# Designing a minibinder against a DUF6852 protein

The target is a DUF6852 domain-containing protein from Bacteroidota. Its site combines hydrophobic and positively charged side chains on strands and loops with a stretch near the C-terminus.

Target sequence: MNLEKFVAVTGNVNGVFKVMATRGNGLIITDLDTGKHKFASQRLNDFTPIESVGIYTDDDGTKPLPEIFQEMLNQLETNPPISHNAKPDELFAYFETVVPNYDRDKVLPRDIKKVIKWFMFLNDRNLLTADDTENPEEGETATLESEEDEATNTTSVEEITE

Starting 71-residue binder: QDEEFLEIIFDQYAEIMEFWEDEGLFEDADELEALFNRFLANYEDEEVRREFMERFKEFYEEYKRRKEAKQ

Predicted structure:
Amino acid sequence: MNLEKFVAVTGNVNGVFKVMATRGNGLIITDLDTGKHKFASQRLNDFTPIESVGIYTDDDGTKPLPEIFQEMLNQLETNPPISHNAKPDELFAYFETVVPNYDRDKVLPRDIKKVIKWFMFLNDRNLLTADDTENPEEGETATLESEEDEATNTTSVEEITE
Amino acid sequence: QDEEFLEIIFDQYAEIMEFWEDEGLFEDADELEALFNRFLANYEDEEVRREFMERFKEFYEEYKRRKEAKQ
């Protein structure tokens, strides 16, 4: 599962966004509901790349969030996520079905709540794609197509140039 | 085409903001950030793009003047 374009932001901007551009003083992000762009200053906000998050496992390691989201997606029809507002015991019981070897001493209910919130936010918007290829050549996909966005070209800079 | 134009604007914006924040000119930085965010949120509106470009040129030229004066 590819989560590399998603960032969780906390500060004067809050939520999960798509990264449009990175600069030394902050991020240009895209609202996943409106598609509108916004600058989020590094001075005023904390950024957490979703793909960089890991959950402690009982072997002193971590399981990366992309793998956890993939498992949650795989189970969606038979074992959907519970509410992130569920009681701690319920959160732990659900999470055990997704990450059976999570570190029960280090993983807190608030960690599980965050995982569920981010998963549901992205899944409700159809932004989670199951990755079934065992070893794709990264990336070169041929991101071919889409000639969408031609509408933005018609309003090119010429109208605004001096 | 549009991506190249935006990348230039993003680079220039970051350059100005870093200079003004380093100089403690936070009111100027806040004003430019507001202008930039209005542009980003209304990117498809031709009038907003035109207004942004006129105002942004003024900010960039003022930034260059101040930078050269500091040497």

All structures and binding outcomes here come from computation, not measurement. Each trial mutates the parent, the best binder so far, and only a predicted improvement replaces it.

## Trial 1

Problem: In which direction does p.Lys57Arg push predicted binding?

Solution: Nowhere; it stays about level. Binder Lys57, in helix 3, rests against target Glu162. Arginine keeps the positive charge but finds no lasting partner as the pose shifts, suggesting that this contact contributes little.

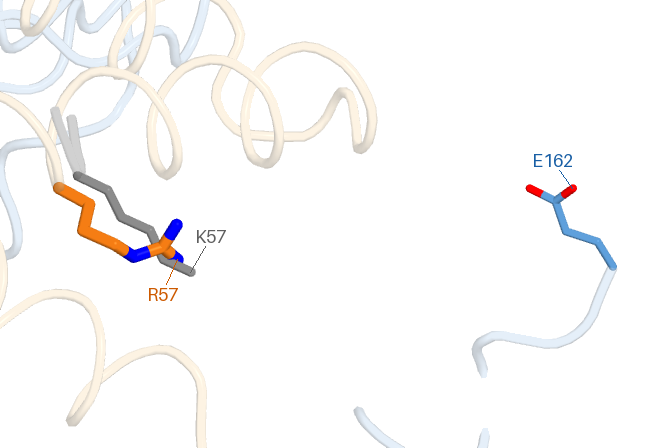
Binder p.Lys57Arg near target Glu162, with the old side chain gray, the new one orange and the target blue. In every panel, a dashed line is a polar contact in that particular model; only those that persist from model to model count as bonds in the text.

## Trial 2

Problem: Does p.Tyr13Phe enhance predicted affinity over the parent?

Solution: Yes, greatly, and it is carried forward. Both rings at this helix 1 position meet target Phe39, though the pose shifts. Removing tyrosine's hydroxyl plausibly avoids burying a polar group while preserving aromatic packing.

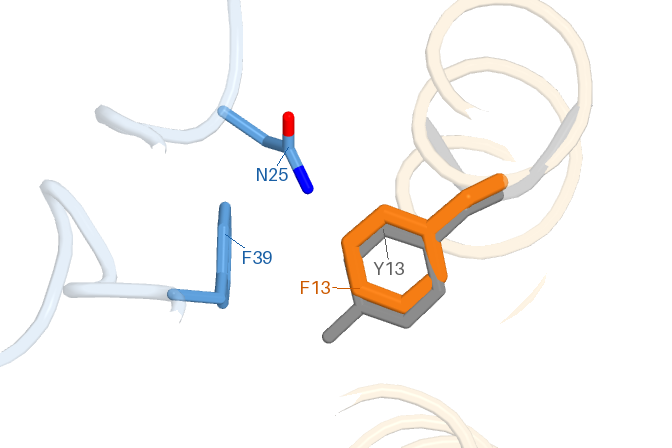
Binder p.Tyr13Phe with target Asn25 and Phe39.

## Trial 3

Problem: Is p.Ala29Leu expected to gain or lose affinity?

Solution: It is expected to lose affinity. Alanine in helix 2 has no stable contact, whereas leucine reaches target Arg43. In the shifted pose, that arginine gains binder Phe26 and Glu33 as partners but loses its salt bridge to binder Glu21, possibly a poor exchange here.

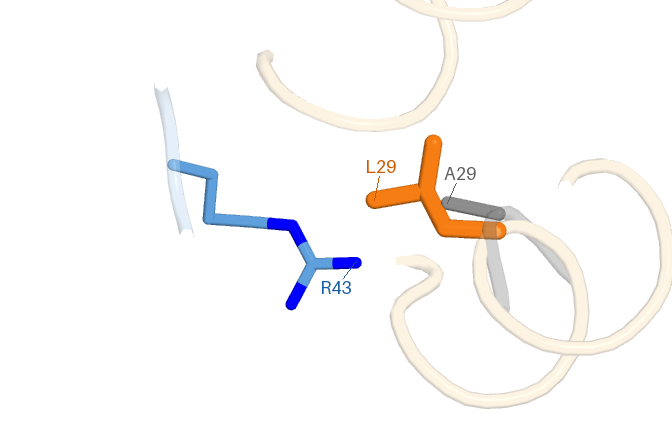
Binder p.Ala29Leu with target Arg43, the parent overlaid on the new pose.

## Trial 4

Problem: Which way does p.Tyr43Arg move modelled binding?

Solution: Sharply downward. Binder Tyr43, in a loop, lies against target His37 and hydrogen-bonds to it; arginine only grazes it. Binder Glu7 also loses a backbone hydrogen bond with target Arg23. A flexible cation may be ill suited to a histidine flanked by lysines.

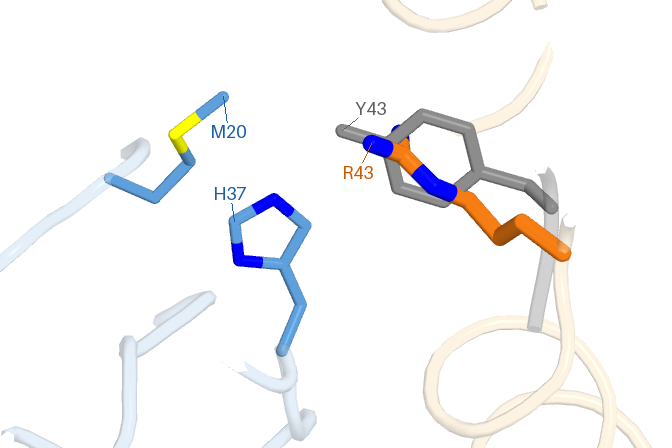
Binder p.Tyr43Arg with target Met20 and His37.

## Trial 5

Problem: Does p.Phe10Trp improve computed affinity?

Solution: No, it is greatly diminished. Binder Phe10, in helix 1, nestles among target Met20, Ala21, Arg23 and Ile28. Tryptophan retains only Ala21 and Ile28, while binder Leu40 leaves target Ile28 and binder Glu7 and Tyr43 lose hydrogen bonds. The larger ring probably fits poorly and disturbs its surroundings.

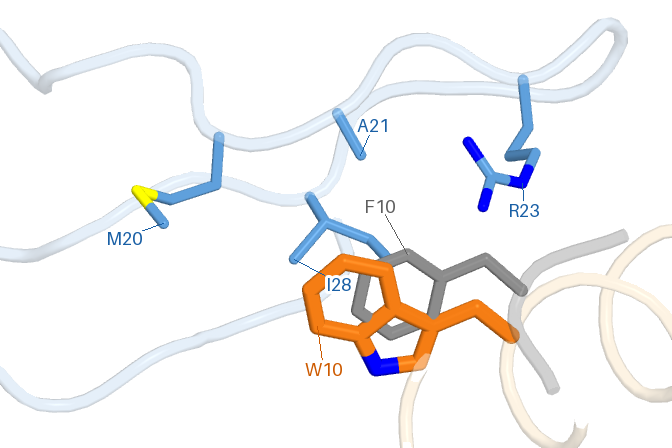
Binder p.Phe10Trp with target Met20, Ala21, Arg23 and Ile28.

## Trial 6

Problem: Are p.Asp2Glu, p.Tyr43Leu and p.Lys57Glu together expected to raise or lower affinity?

Solution: A large loss is expected. In the parent, binder Tyr43 hydrogen-bonds to target His37, while binder Asp2 and Lys57 lack persistent contacts. The variant cannot be placed reliably, so neither a contact nor a single mutation can be blamed.

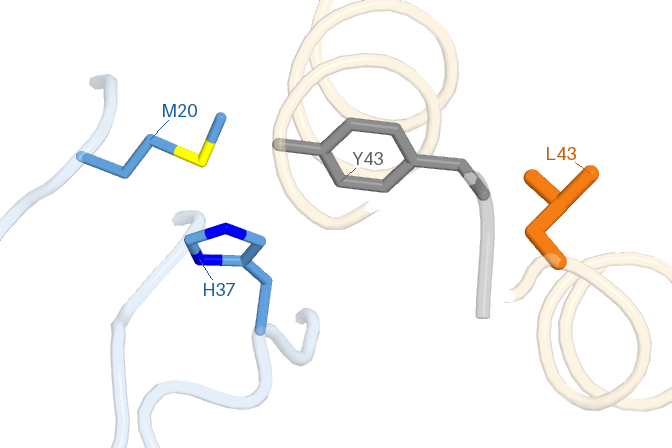
Binder p.Tyr43Leu overlaid on the parent's pose, with target Met20 and His37.

## Trial 7

Problem: In which direction does p.Met17Gly push predicted binding?

Solution: Upward, making this the new parent. Either residue in helix 1 merely brushes target Asn25. However, the pose shifts, and binder Glu18, Phe26 and Asn37 gain packing against target Gly24, Arg43 and Phe39, respectively. Removing bulk may let neighbours settle closer, outweighing glycine's usual cost to a helix.

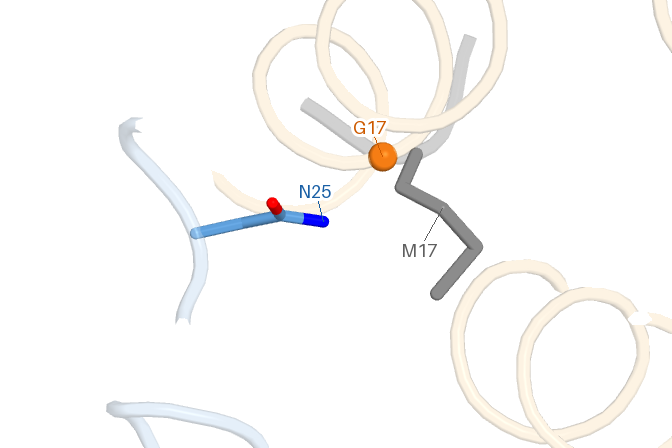
Binder p.Met17Gly with target Asn25.

## Trial 8

Problem: Does p.Tyr43Leu alone enhance modelled affinity?

Solution: No, it is comparable, so tyrosine stays. In a shifted pose, leucine still leans on target His37 without hydrogen-bonding to it. That bond appears dispensable here.

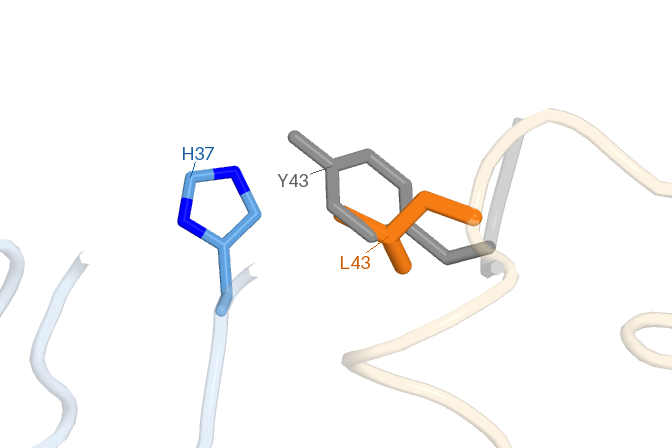
Binder p.Tyr43Leu with target His37, the parent overlaid on the new pose.

## Trial 9

Problem: Is p.Tyr43Phe predicted to gain or lose affinity?

Solution: It is predicted to lose heavily. Phenylalanine lacks the hydroxyl of the tyrosine that engages target His37, and no dependable pose emerges. Since leucine also lacks it and is tolerated, the contacts do not explain this result.

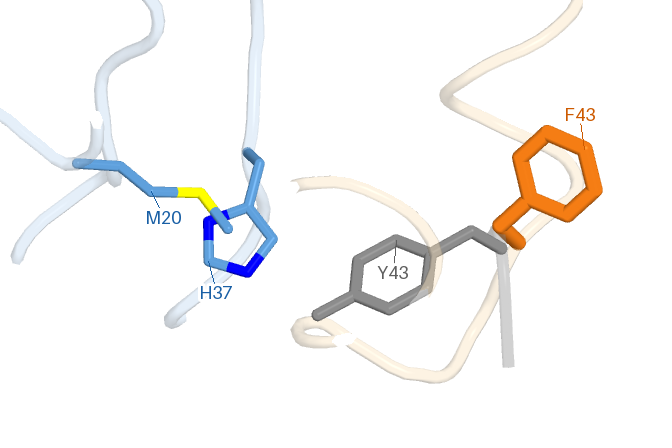
Binder p.Tyr43Phe overlaid on the parent's pose, with target Met20 and His37.

## Trial 10

Problem: Which way does p.Phe36His move computed binding?

Solution: Steeply downward. Binder Phe36, in helix 2, spans target Ile28 and Phe39. Histidine keeps only Phe39, although the shifted pose adds packing between binder Glu21 and target Arg43. A smaller, more polar ring probably covers this hydrophobic patch poorly.

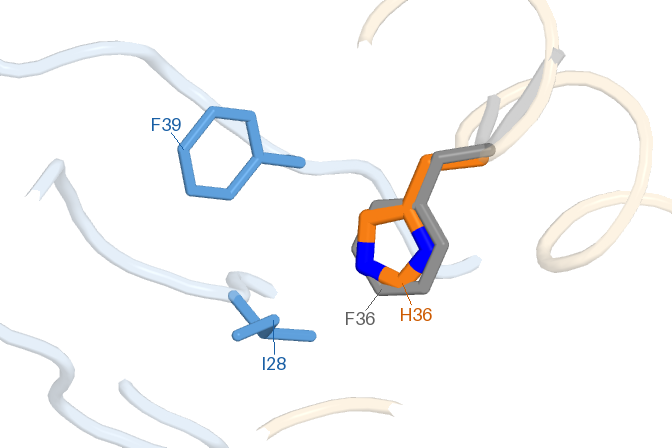
Binder p.Phe36His with target Ile28 and Phe39, the parent overlaid on the new pose.

## Trial 11

Problem: Do p.Asp2Glu, p.Gln12Arg and p.Asp28Leu together enhance predicted affinity?

Solution: Yes, and all are carried forward. Binder Gln12, in helix 1, has no regular partner, but the longer arginine lies against target Ile160 and Thr161 and hydrogen-bonds to the Ile160 backbone. The pose shifts, and binder Ala41 gains a backbone hydrogen bond with target Lys36. Binder positions 2 and 28 remain unengaged, but the mutations are not tested separately, so the credit belongs to the set.

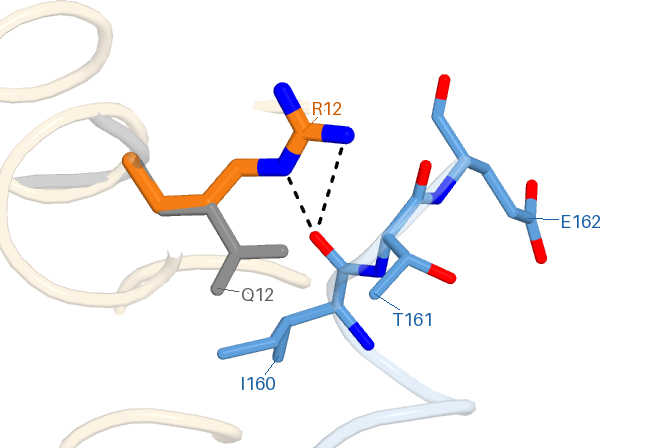
Binder p.Gln12Arg with target Ile160, Thr161 and Glu162, the parent overlaid on the new pose.

## Trial 12

Problem: Are p.Asp11Glu, p.Ala14Val and p.Tyr60Arg together expected to raise or lower affinity?

Solution: A steep drop is expected. In the parent, binder Asp11 forms a salt bridge with target Arg23, binder Ala14 touches that arginine, and binder Tyr60 meets target Ile160. Crowding around Arg23 or charge beside Ile160 could hurt, but the variant's placement is too uncertain to tell.

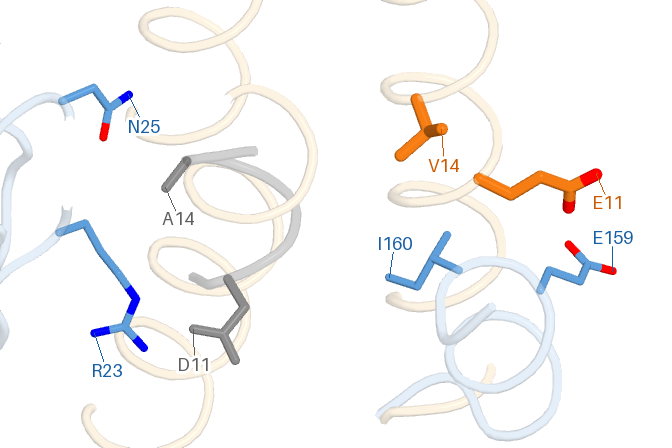
Binder p.Asp11Glu and p.Ala14Val overlaid on the parent's pose, with target Arg23, Asn25, Glu159 and Ile160.

## Trial 13

Problem: In which direction does p.Lys57Met push modelled binding?

Solution: Neither way appreciably. Binder Lys57 now touches target Ser156 and forms a salt bridge with target Glu159. Methionine instead meets target Ile160, and binder Phe10 gains contact with target Arg23. New packing may offset the lost charge pair.

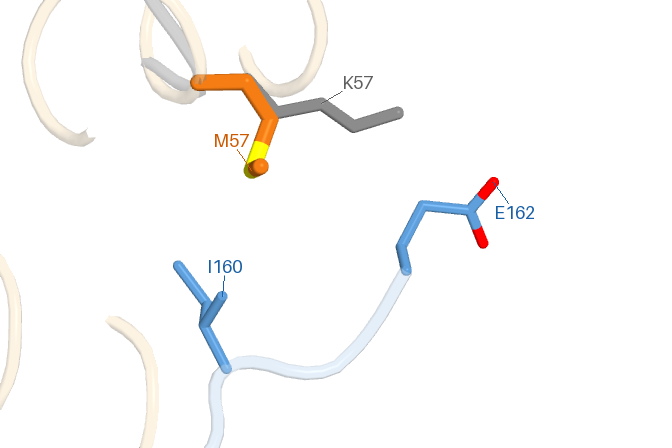
Binder p.Lys57Met with target Ile160 and Glu162, the parent overlaid on the new pose.

## Trial 14

Problem: Does p.Ala29Leu enhance computed affinity over the present parent?

Solution: No, it is comparable. Leucine presses against target Arg43, which alanine only skims. As the pose shifts, binder Glu21 loses its salt bridge to that arginine and binder Glu18 leaves target Asn25. The contrast with trial 3 suggests that a mutation's cost depends on its background.

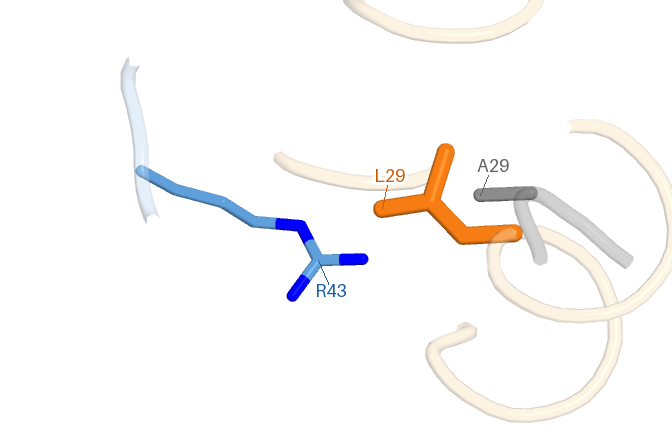
Binder p.Ala29Leu with target Arg43.

## Trial 15

Problem: Are p.Arg12Asn, p.Phe13Tyr and p.Glu21Arg together predicted to strengthen or weaken binding?

Solution: Much weaker binding is predicted, with no trustworthy pose. These helix 1 mutations shorten the side chain reaching target Ile160, restore the hydroxyl near target Phe39, and put a like charge opposite target Arg43. Each could hurt, but their shares are unknown.

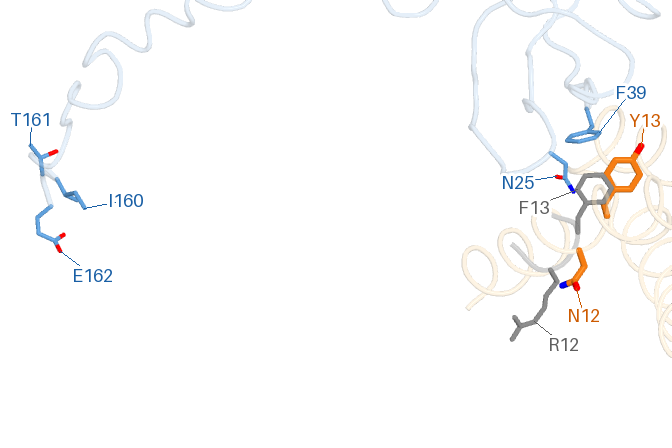
Binder p.Arg12Asn and p.Phe13Tyr with target Asn25, Phe39 and Ile160 to Glu162.

## Trial 16

Problem: Which way does p.Tyr43Leu move predicted binding in the present parent?

Solution: It stays about level. Binder Tyr43 now rests on target His37 without a hydrogen bond, and leucine makes only glancing contact. Close packing here seems unnecessary, at least with leucine.

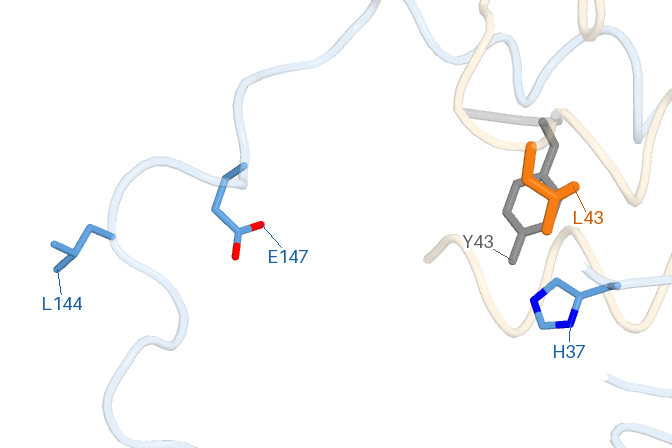
Binder p.Tyr43Leu with target His37, Leu144 and Glu147.

## Trial 17

Problem: Do p.Arg38Ile, p.Tyr43Leu and p.Lys57Glu together improve modelled affinity?

Solution: No, it is comparable. Binder position 38, in helix 2, stays unengaged, and binder Leu43 maintains contact with target His37 in a shifted pose. Reversing the charge at binder position 57 gives up target Ser156 and the Glu159 salt bridge, which appear expendable unless the other mutations compensate.

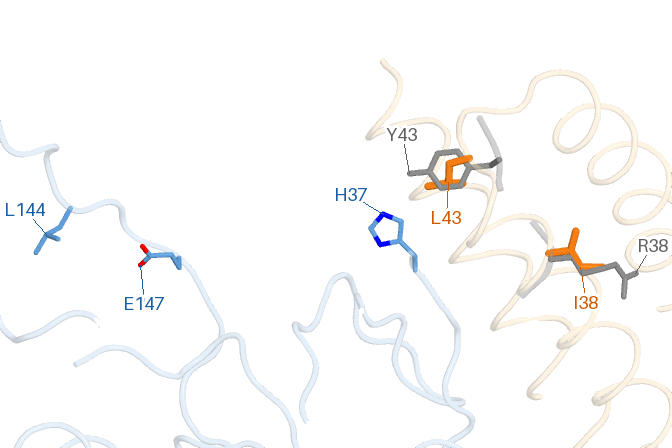
Binder p.Tyr43Leu and p.Arg38Ile with target His37, Leu144 and Glu147.

## Trial 18

Problem: Is p.Gln1Asn expected to gain or lose affinity?

Solution: Neither; predicted affinity holds. The binder's N-terminal glutamine has no lasting contact, and asparagine just brushes target Glu148 and Glu150. Binder Phe10 also picks up target Arg23. Swapping similar amides at a chain end probably changes little.

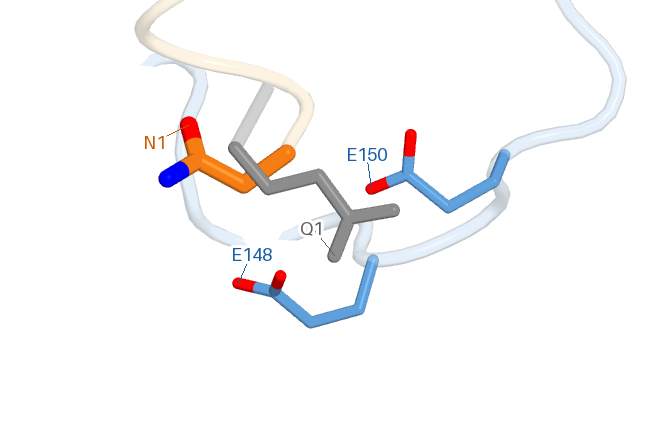
Binder p.Gln1Asn with target Glu148 and Glu150.

## Trial 19

Problem: In which direction do p.Phe13Met, p.Glu21Tyr and p.Tyr43Ile together push computed binding?

Solution: Far downward. Binder Met13 still meets target Phe39, but without an aromatic ring. Binder Tyr21 replaces a salt bridge to target Arg43 with packing, and binder Ile43 loses target His37. The pose shifts, rearranging binder Phe10's contacts and separating binder Glu18 from target Gly24 and Asn25. Any of these changes may contribute.

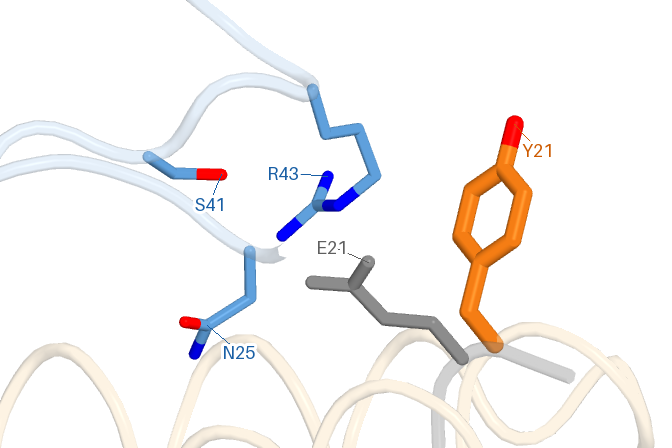
Binder p.Glu21Tyr with target Asn25, Ser41 and Arg43.

## What this target wants

The best design comes from trial 11 and is predicted to bind far better than the start. It carries p.Asp2Glu, p.Gln12Arg, p.Tyr13Phe, p.Met17Gly and p.Asp28Leu, and its interface is modelled with confidence.

Final sequence: QEEEFLEIIFDRFAEIGEFWEDEGLFELADELEALFNRFLANYEDEEVRREFMERFKEFYEEYKRRKEAKQ

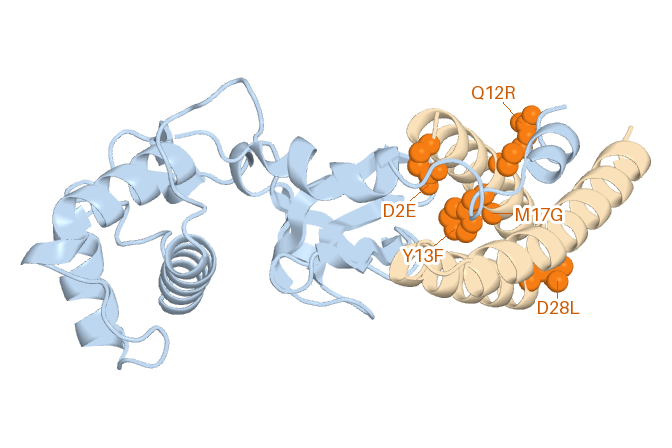
The final complex, with the target pale blue, the binder pale orange and side chains that differ from the start as orange spheres.

The predictions favor a hydrophobic centre in which binder Phe10, Phe13, Phe36 and Leu40 cover the surface around target Met20, Ile28 and Phe39. Acidic side chains flank it: binder Glu7 and Asp11 pair with target Arg23, and binder Glu21 and Asp30 with target Arg43. They also favor glycine at binder position 17 and, as a set with Glu2 and Leu28, an Arg12 that joins binder Phe56 and Tyr60 around target Ile160.

Binder position 57 tolerates varied chemistry, while position 43 accepts tyrosine or leucine. The predictions disfavor tryptophan at binder position 10, tyrosine at 13, histidine at 36, and arginine or phenylalanine at 43, and show no benefit from leucine at 29. Replacing binder Glu21 or enlarging the side chains facing target Arg23 also looks risky, though that evidence comes only from combined mutations.